# An antibody Fv against an endonuclease: a ranked series of variants

The starting design was an antibody Fv that sat across a mostly helical face of its target, an endonuclease.

Target sequence: MFDVYVIYNRQAGKIYIGQTANIDKRMQEHNQHTFKGFTARFQGSWELIFKESTATRSEALKREKQLKSFRGREFVKTFIPG

Starting design: VH: EVQLVESGGGLVQPGRSLRLSCTASGFTFSKYFMDWVRQAPGKGLEWVAEITTKSKSYHTEYAESVKGRFTISRDDSKSIVYLQMNSLRTEDTALYYCTRLQMGAALGSIALYFDVWGKGTTVTVSS VL: DIQMTQSPSSVSASVGDRVTITCRASQSIFSDVNWYQQKPGKAPKLLIYKASVLQSGVPSRFSGSGSGTDFTLTISSLQPEDFASYFCQQIFSLPFTFGGGTKVEME

Backbone model:
Amino acid sequence: MFDVYVIYNRQAGKIYIGQTANIDKRMQEHNQHTFKGFTARFQGSWELIFKESTATRSEALKREKQLKSFRGREFVKTFIPG
Amino acid sequence: EVQLVESGGGLVQPGRSLRLSCTASGFTFSKYFMDWVRQAPGKGLEWVAEITTKSKSYHTEYAESVKGRFTISRDDSKSIVYLQMNSLRTEDTALYYCTRLQMGAALGSIALYFDVWGKGTTVTVSS
Amino acid sequence: DIQMTQSPSSVSASVGDRVTITCRASQSIFSDVNWYQQKPGKAPKLLIYKASVLQSGVPSRFSGSGSGTDFTLTISSLQPEDFASYFCQQIFSLPFTFGGGTKVEME
Repeated sequence: MFDVYVIYNRQAGKIYIGQTANIDKRMQEHNQHTFKGFTARFQGSWELIFKESTATRSEALKREKQLKSFRGREFVKTFIPG
Repeated sequence: EVQLVESGGGLVQPGRSLRLSCTASGFTFSKYFMDWVRQAPGKGLEWVAEITTKSKSYHTEYAESVKGRFTISRDDSKSIVYLQMNSLRTEDTALYYCTRLQMGAALGSIALYFDVWGKGTTVTVSS
Repeated sequence: DIQMTQSPSSVSASVGDRVTITCRASQSIFSDVNWYQQKPGKAPKLLIYKASVLQSGVPSRFSGSGSGTDFTLTISSLQPEDFASYFCQQIFSLPFTFGGGTKVEME
């Protein structure tokens, strides 16, 4: 099982869209700031604001691409707190 | 109530141009992506074009059959979406609908659908 | 492009009948299917989105099911106002494509 997810950093005002086979571990990795990449560049905690599970990695990648489109990014903005 | 009203259709010769308008009322027009969908006589529905919002720099997308000939645009101050149709061909003959793209969450996922449609305006391209 | 194959192309039915319409996508589209009703000379009307969610104001005799590639619209007990054409639509990716339609007509 795979998850397509959206996280939000309230302090940075940033959104990240990704996919993973283990959402709990991936959230720990984002919040430890221990990986080089987009989310490690920002201080503050990353909050899960949207998640969708898929049966396969191929499906998760296709949904992730859809969420990164113009329509997808407009949709995910509605989950930003406040 | 929420309404979309198309106008500007007519009978034109191949190679000519026509501009369709769709006037929106009853909702915050500037917050919605807007689309054109057409239906040839006795045929099914075909998506034609979409225009995004100001926050997406009014990005546009087109069906391959019309790309390079049709231009979708909008005027948020007047709540109007346009379809400029150049180099018209007989296969462009159809009833043209303006529709609103709704976005939401359903069943734990993104949902996209056309929830409001106009009555359409007829374009006939004939010698 | 994602093709939507709809069947049957027409069905003759009587008031009270159960009517089933199917739609098959050329690739998996999850549940990203909408269903529309269209009466002659009228614009399409949204019935169901996300394969199974009923639009506000649509009678409960309409239902949708399916995921992946195979989708079904069901009218549990046909009413006089349900004689119309019905279209599925994939909304997963551009270009958004529609099924060829099913005309439900009086026997």

Antibody residues are marked HC (heavy chain) or LC (light chain), unmarked residues belong to the target, and numbering is sequential along each chain. All structures and changes in binding were computational predictions, with nothing measured.

Arg71 lay at the centre, salt-bridged to HC Glu50 and surrounded by hydrophobic side chains from both chains. CDR-H2 covered Phe70, CDR-H3 reached over Phe75 to Glu52 on a strand, and LC Asp32 paired with Arg63. Each round edited the best design so far, called the parent.

## The Arg71 pocket and its flanks

Round 1 changed HC His59 to Leu and HC Ile110 to Tyr. The histidine had rested on Phe70, the isoleucine on Arg63, Leu67 and Phe75. The variant ranked worse than the parent. It had no reliable pose; tyrosine may have been too bulky, but neither edit was tested alone.

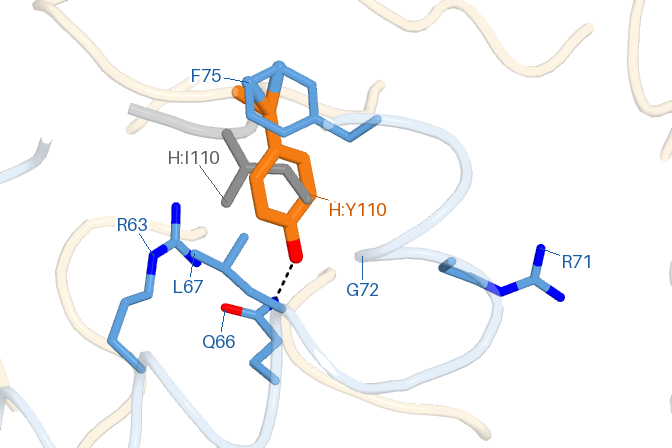
HC Ile110 to Tyr near Arg63, Leu67 and Phe75, with the old side chain gray, the new one orange and target residues blue. Here and below, any dashes link polar atoms that lie close in one sampled model; a bond that most other predictions lack is treated as absent in the text.

Round 2 combined HC Leu112 to Trp, against Arg71, with LC Phe30 to Tyr, against Glu59 and Arg63. The pair came out behind in the prediction. Its placement was uncertain, and either crowding at Arg71 or the added hydroxyl could have been responsible.

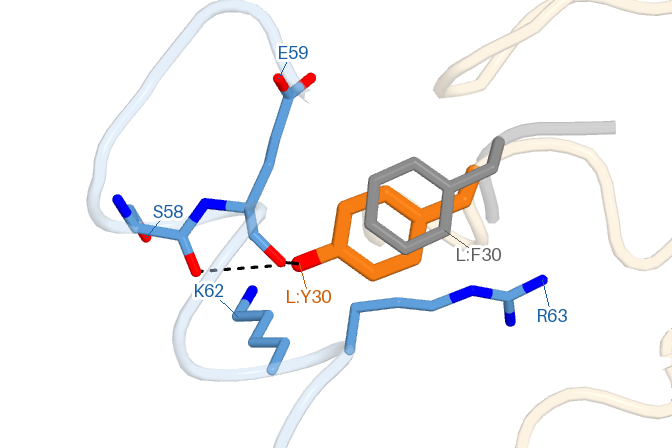
LC Phe30 to Tyr beside Glu59, Lys62 and Arg63.

In round 3, HC Phe33 to Lys replaced a ring touching Phe70, Arg71 and Glu74, while HC Ser109 to Glu replaced a hydrogen-bond partner of Glu52 and Arg63. This scored below the parent. No dependable complex emerged, perhaps because each edit brought like charges together.

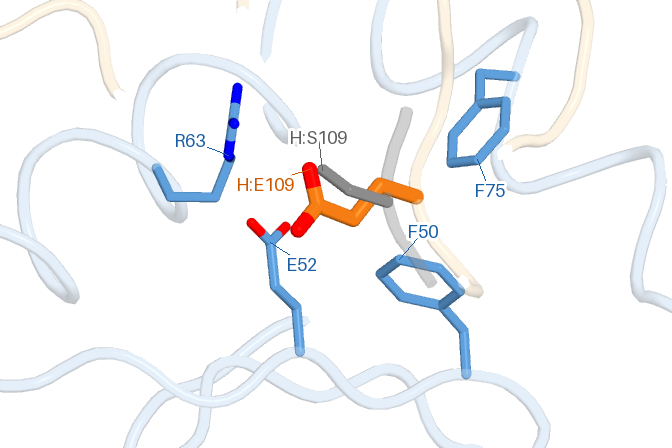
HC Ser109 to Glu, overlaid on the parent's pose near Glu52 and Arg63.

Round 4 tried HC Gly108 to Asn and LC Phe30 to Asp. The glycine had grazed Phe50, Lys51 and Glu52, and the ring had covered Glu59 and Arg63. The variant underperformed in silico. Its pose was unresolved, though aspartate plausibly sacrificed packing and repelled Glu59.

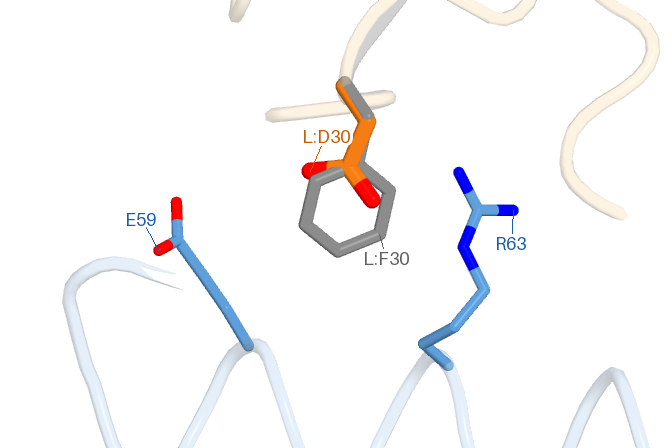
LC Phe30 to Asp, overlaid on the parent's pose beside Glu59 and Arg63.

Round 5 paired HC Phe33 to Tyr, amid Phe70, Arg71 and Glu74, with LC Phe92 to Leu, which had met Gln66 through packing and a backbone hydrogen bond. It ranked worse. There were no trustworthy contacts to explain why.

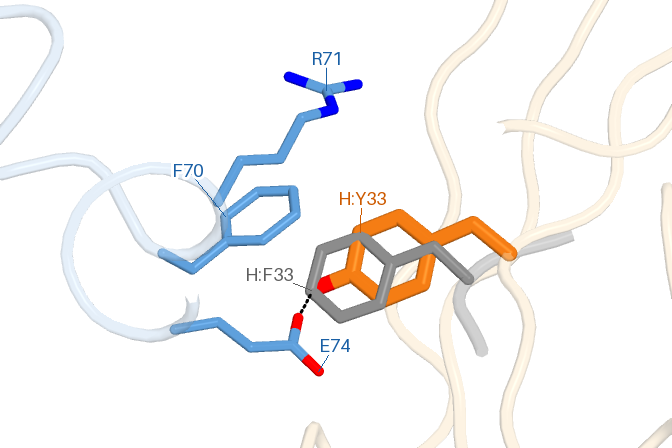
HC Phe33 to Tyr among Phe70, Arg71 and Glu74.

Round 6 made one edit, LC Leu94 to His, in the wall around Arg71. The result scored below the parent, still the starting design. The antibody could not be placed with confidence; a polar ring may have been a poor substitute for hydrophobic lining.

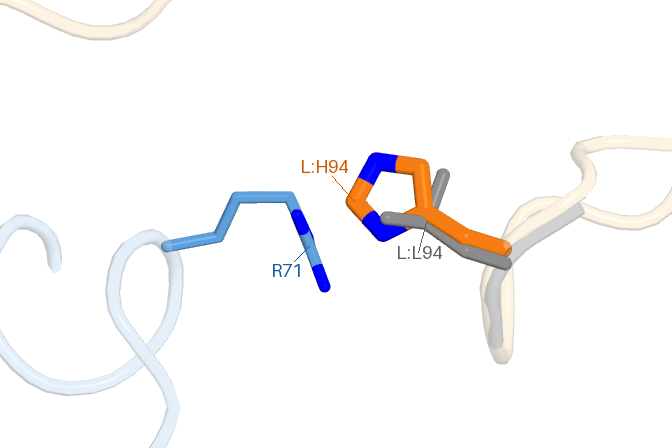
LC Leu94 to His, overlaid on the parent's pose next to Arg71.

## CDR-H3 and its neighbours

Round 7 changed only HC Met103 to Ile, where methionine had lain against Arg71 and Glu74. It came out far ahead in the prediction and became the parent. Isoleucine kept both contacts and added Phe75. Branched and less flexible than methionine, it probably filled this hydrophobic space better and gave up less freedom in doing so.

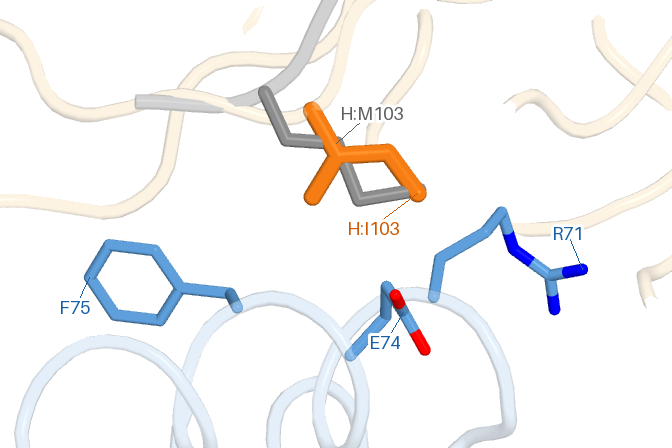
HC Met103 to Ile with Arg71, Glu74 and Phe75.

Round 8 joined HC Ala105 to Leu with LC Phe92 to Leu. In this parent the alanine only brushed Phe75, while the phenylalanine touched Lys62 and Gln66, with a backbone hydrogen bond to the latter. The variant ranked better, and both edits were kept.

HC Leu105 packed against Phe75 and Phe79, and LC Leu92 retained packing on Gln66. Backbone hydrogen bonds formed from LC Ser28 to Lys62 and LC Ile91 to Gln66. Meanwhile HC Ser109 traded its hydrogen bonds for packing on Glu52, and LC Asp32 lost its bond to Gln66. Wider hydrophobic coverage may have outweighed those losses, although the credit could not be divided.

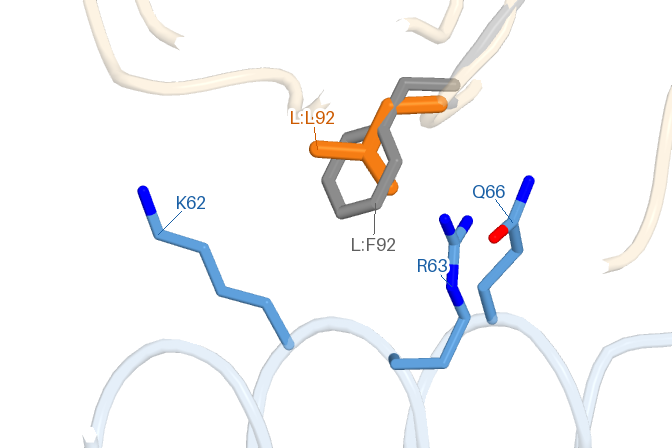
LC Phe92 to Leu near Lys62, Arg63 and Gln66.

Round 9 made HC Ser109 to Asp, beside Glu52, and LC Asp32 to Glu, at the salt bridge with Arg63. It scored far below the parent. No convincing pose was found. Repulsion from Glu52 and an overlong partner for Arg63 were both possible causes.

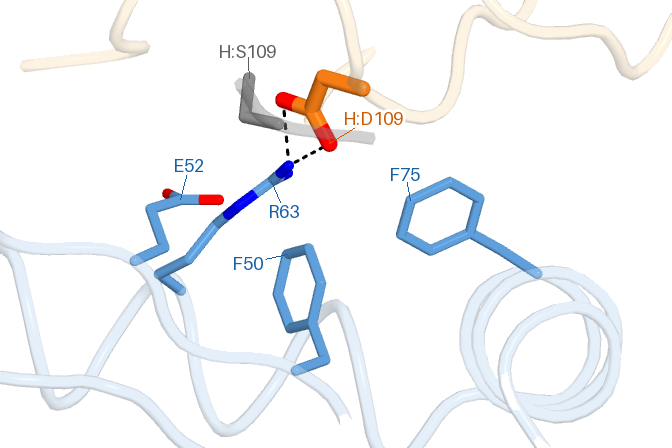
HC Ser109 to Asp near Phe50, Glu52, Arg63 and Phe75.

In round 10, HC Glu50 to Phe replaced the salt-bridge partner of Arg71, and HC Ile103 to Lys replaced the side chain against Arg71, Glu74 and Phe75. The prediction put it far behind. Its geometry was uncertain, but removing an acid and adding a base likely made the pocket hostile to arginine.

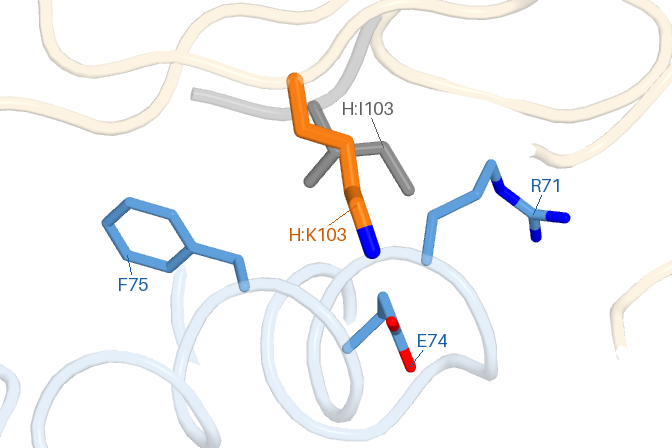
HC Ile103 to Lys, overlaid on the parent's pose by Arg71, Glu74 and Phe75.

Round 11 tested HC Ile110 to Phe alone, at the contact with Arg63, Leu67 and Phe75. It ranked far worse. The ring left Arg63 and touched Gln66, Leu67, Arg71, Gly72 and Phe75, while hydrogen bonds returned from HC Ser109 to Glu52 and LC Asp32 to Gln66. These broader contacts did not explain the drop. As with tyrosine earlier, an aromatic ring may have been too large to sit comfortably.

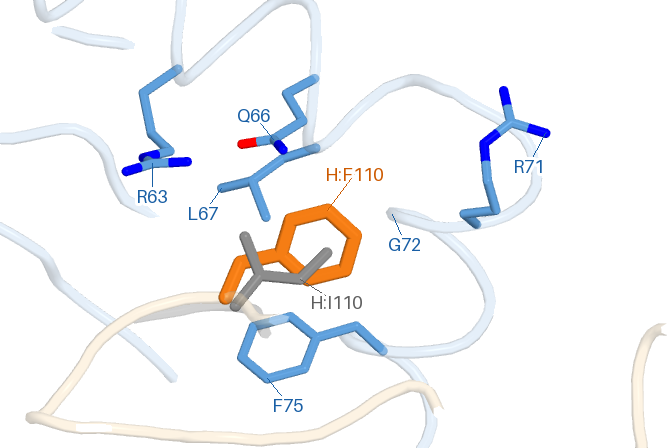
HC Ile110 to Phe among Arg63, Gln66, Leu67, Arg71, Gly72 and Phe75.

Round 12 combined HC Ser109 to Asn, against Glu52, with LC Phe96 to Ile, against Arg71. It underperformed by a wide margin in silico. Without a reliable pose, crowding at the strand could not be distinguished from loss of a ring beside the arginine.

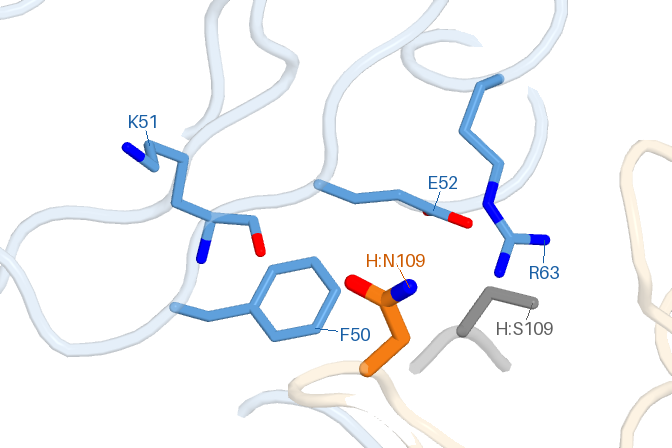
HC Ser109 to Asn near Phe50, Lys51, Glu52 and Arg63.

## CDR-L3 between Gln66 and Arg71

Round 13 altered two residues touching Arg71: LC Leu94 to Trp and LC Phe96 to Gly. It ranked about level with the parent, which was retained. Tryptophan packed on Arg71, glycine made no stable contact, and HC Glu61 gained a salt bridge to Arg71. LC Phe30 lost its packing on Lys62, as did LC Leu92 on Gln66. The larger ring and new bridge may have offset the losses.

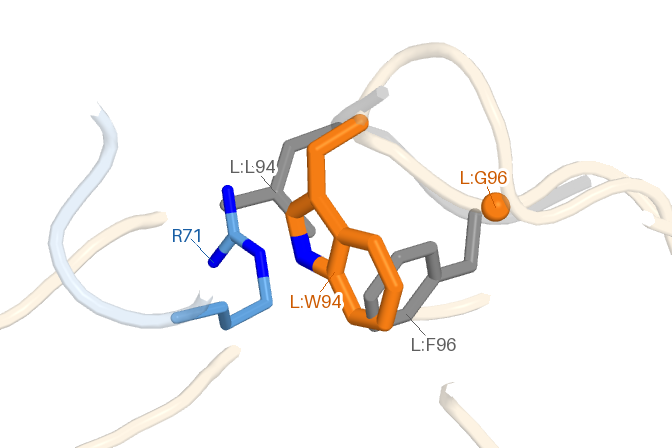
LC Leu94 to Trp and LC Phe96 to Gly around Arg71.

Round 14 brought LC Ile91 to Thr, at a backbone hydrogen bond with Gln66, and LC Leu94 to Val, against Arg71. The prediction was essentially a tie, and the parent stayed. Threonine kept the bond, as might be expected of a backbone contact, while valine hardly reached Arg71. A salt bridge from HC Glu61 to Arg71 and a backbone bond from LC Leu92 to Gln66 perhaps compensated.

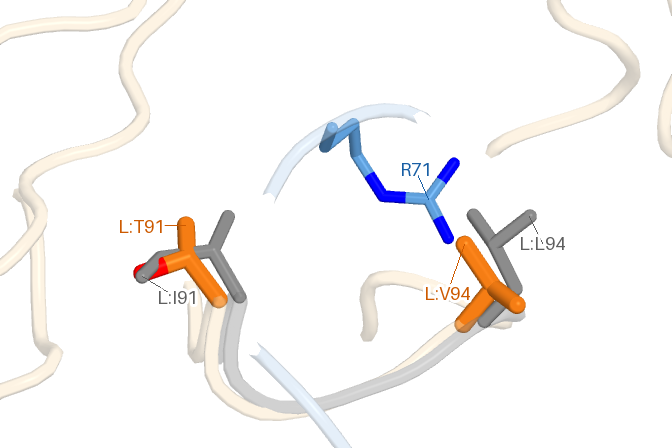
LC Ile91 to Thr and LC Leu94 to Val, shown with Arg71.

Round 15 paired HC Thr52 to Ile, on Phe70, with LC Leu92 to Asn, on Gln66. The variant scored below the parent. Isoleucine still met Phe70, and asparagine exchanged packing for a backbone hydrogen bond to Gln66. HC Lys56 lost its packing on Arg73 and Glu74 and its salt bridge to Glu74, suggesting a costly shift in CDR-H2.

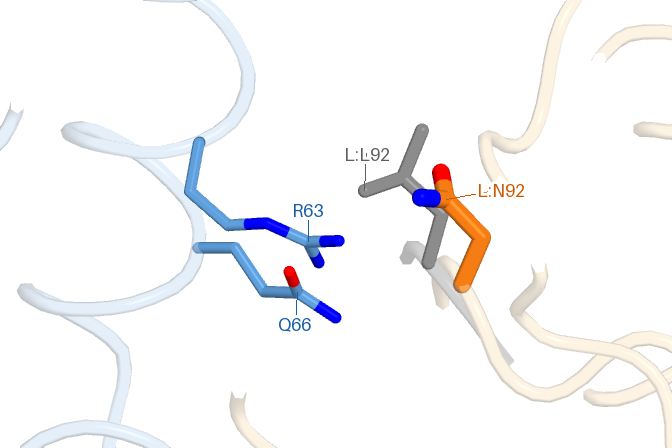
LC Leu92 to Asn beside Arg63 and Gln66.

## The CDR-H2 and CDR-L1 edges

Round 16 changed HC Lys56 to Arg and LC Phe30 to Leu. The lysine had touched Phe70, Arg73 and Glu74, forming a salt bridge with the last; the phenylalanine had covered Glu59, Lys62 and Arg63. The pair outperformed the parent in silico and was carried forward.

HC Arg56 kept the bridge and added a hydrogen bond to the Arg73 backbone, though it remained near the positive Lys77. LC Leu30 packed on Glu59 and Arg63, LC Ser28 bonded to Glu59, and HC Ser109 regained its bonds to Glu52 and Arg63. The richer hydrogen bonding probably helped, but neither edit was isolated.

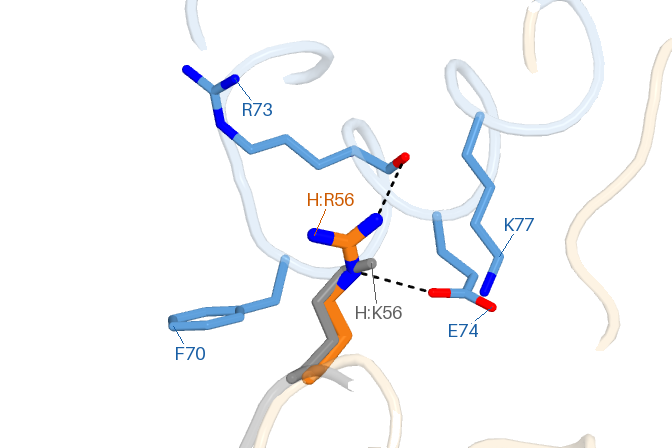
HC Lys56 to Arg with Phe70, Arg73, Glu74 and Lys77.

Round 17 tried HC Gly108 to Asn, at the glancing contact with Phe50, Lys51 and Glu52, and LC Leu30 to Lys, against Glu59 and Arg63. It came out far behind in the prediction, with no dependable pose. Lysine may have repelled Arg63, or the loop may have needed glycine's flexibility.

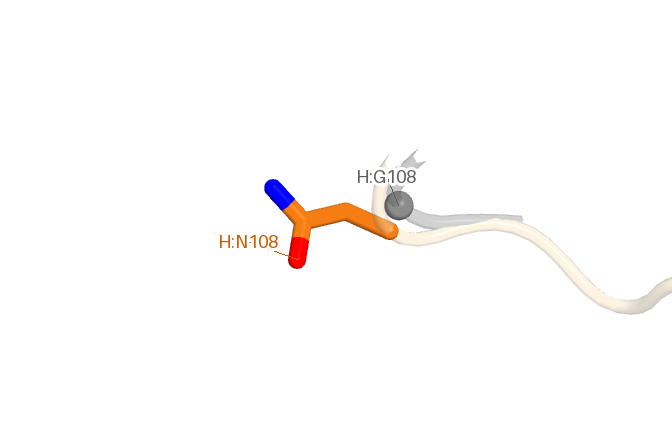
HC Gly108 to Asn, overlaid on the parent's pose, with no target residue near enough to draw.

Round 18 made HC Ser55 to Thr and LC Asp32 to Ile. The serine had hydrogen-bonded to Lys77, and the aspartate had held Arg63 by a salt bridge and Gln66 by a hydrogen bond. This ranked worse than the parent. Threonine scarcely reached Lys77, isoleucine merely packed on Arg63, and the bonds gained by HC Ser109 and LC Ser28 in round 16 disappeared. Packing apparently could not replace this polar network.

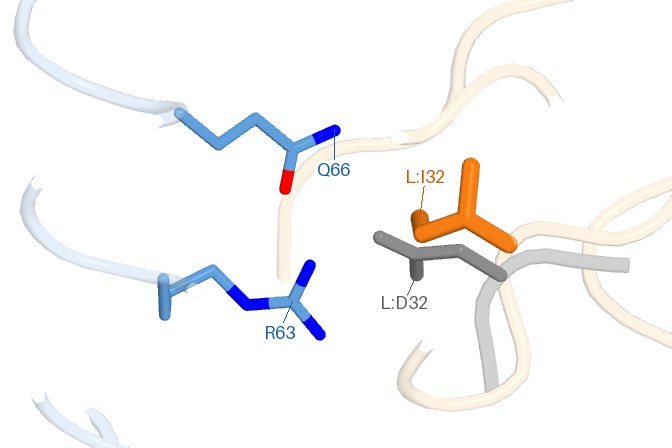
LC Asp32 to Ile beside Arg63 and Gln66.

## The whole interface

The best design came from round 16 and ranked far better than the start in predicted binding. It carried HC Lys56 to Arg, HC Met103 to Ile, HC Ala105 to Leu, LC Phe30 to Leu and LC Phe92 to Leu.

Final design: VH: EVQLVESGGGLVQPGRSLRLSCTASGFTFSKYFMDWVRQAPGKGLEWVAEITTKSRSYHTEYAESVKGRFTISRDDSKSIVYLQMNSLRTEDTALYYCTRLQIGLALGSIALYFDVWGKGTTVTVSS VL: DIQMTQSPSSVSASVGDRVTITCRASQSILSDVNWYQQKPGKAPKLLIYKASVLQSGVPSRFSGSGSGTDFTLTISSLQPEDFASYFCQQILSLPFTFGGGTKVEME

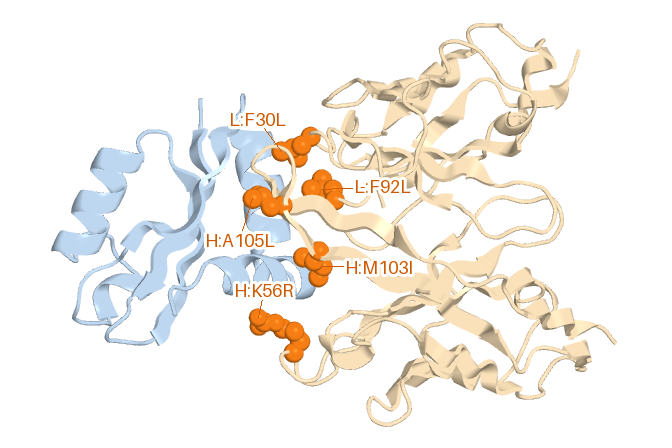
The final complex, with the target pale blue, the binder pale orange and side chains that differ from the start as orange spheres.

The predictions favored a hydrophobic pocket around Arg71, lined by HC Phe33, HC Leu101, HC Leu112, LC Leu94 and LC Phe96, with HC Glu50 supplying the opposite charge. Around Phe75 they favored branched aliphatic side chains: HC Ile103 and HC Ile110, each supported by a single edit, and more tentatively HC Leu105. At the edges, the preferred design combined leucines at LC positions 30 and 92 with polar partners: HC Arg56 for Arg73 and Glu74, HC Ser55 for Lys77, LC Asp32 for Arg63, and a small HC Ser109 between Glu52 and Arg63.

CDR-L3 tolerated some reshaping, but the clearest things to avoid were histidine at LC position 94 and an aromatic ring at HC position 110. Paired edits also argued, less directly, against lysine near Arg71, charge at LC position 30, larger residues at HC positions 108 and 109, and removal of the acids facing Arg63 and Arg71.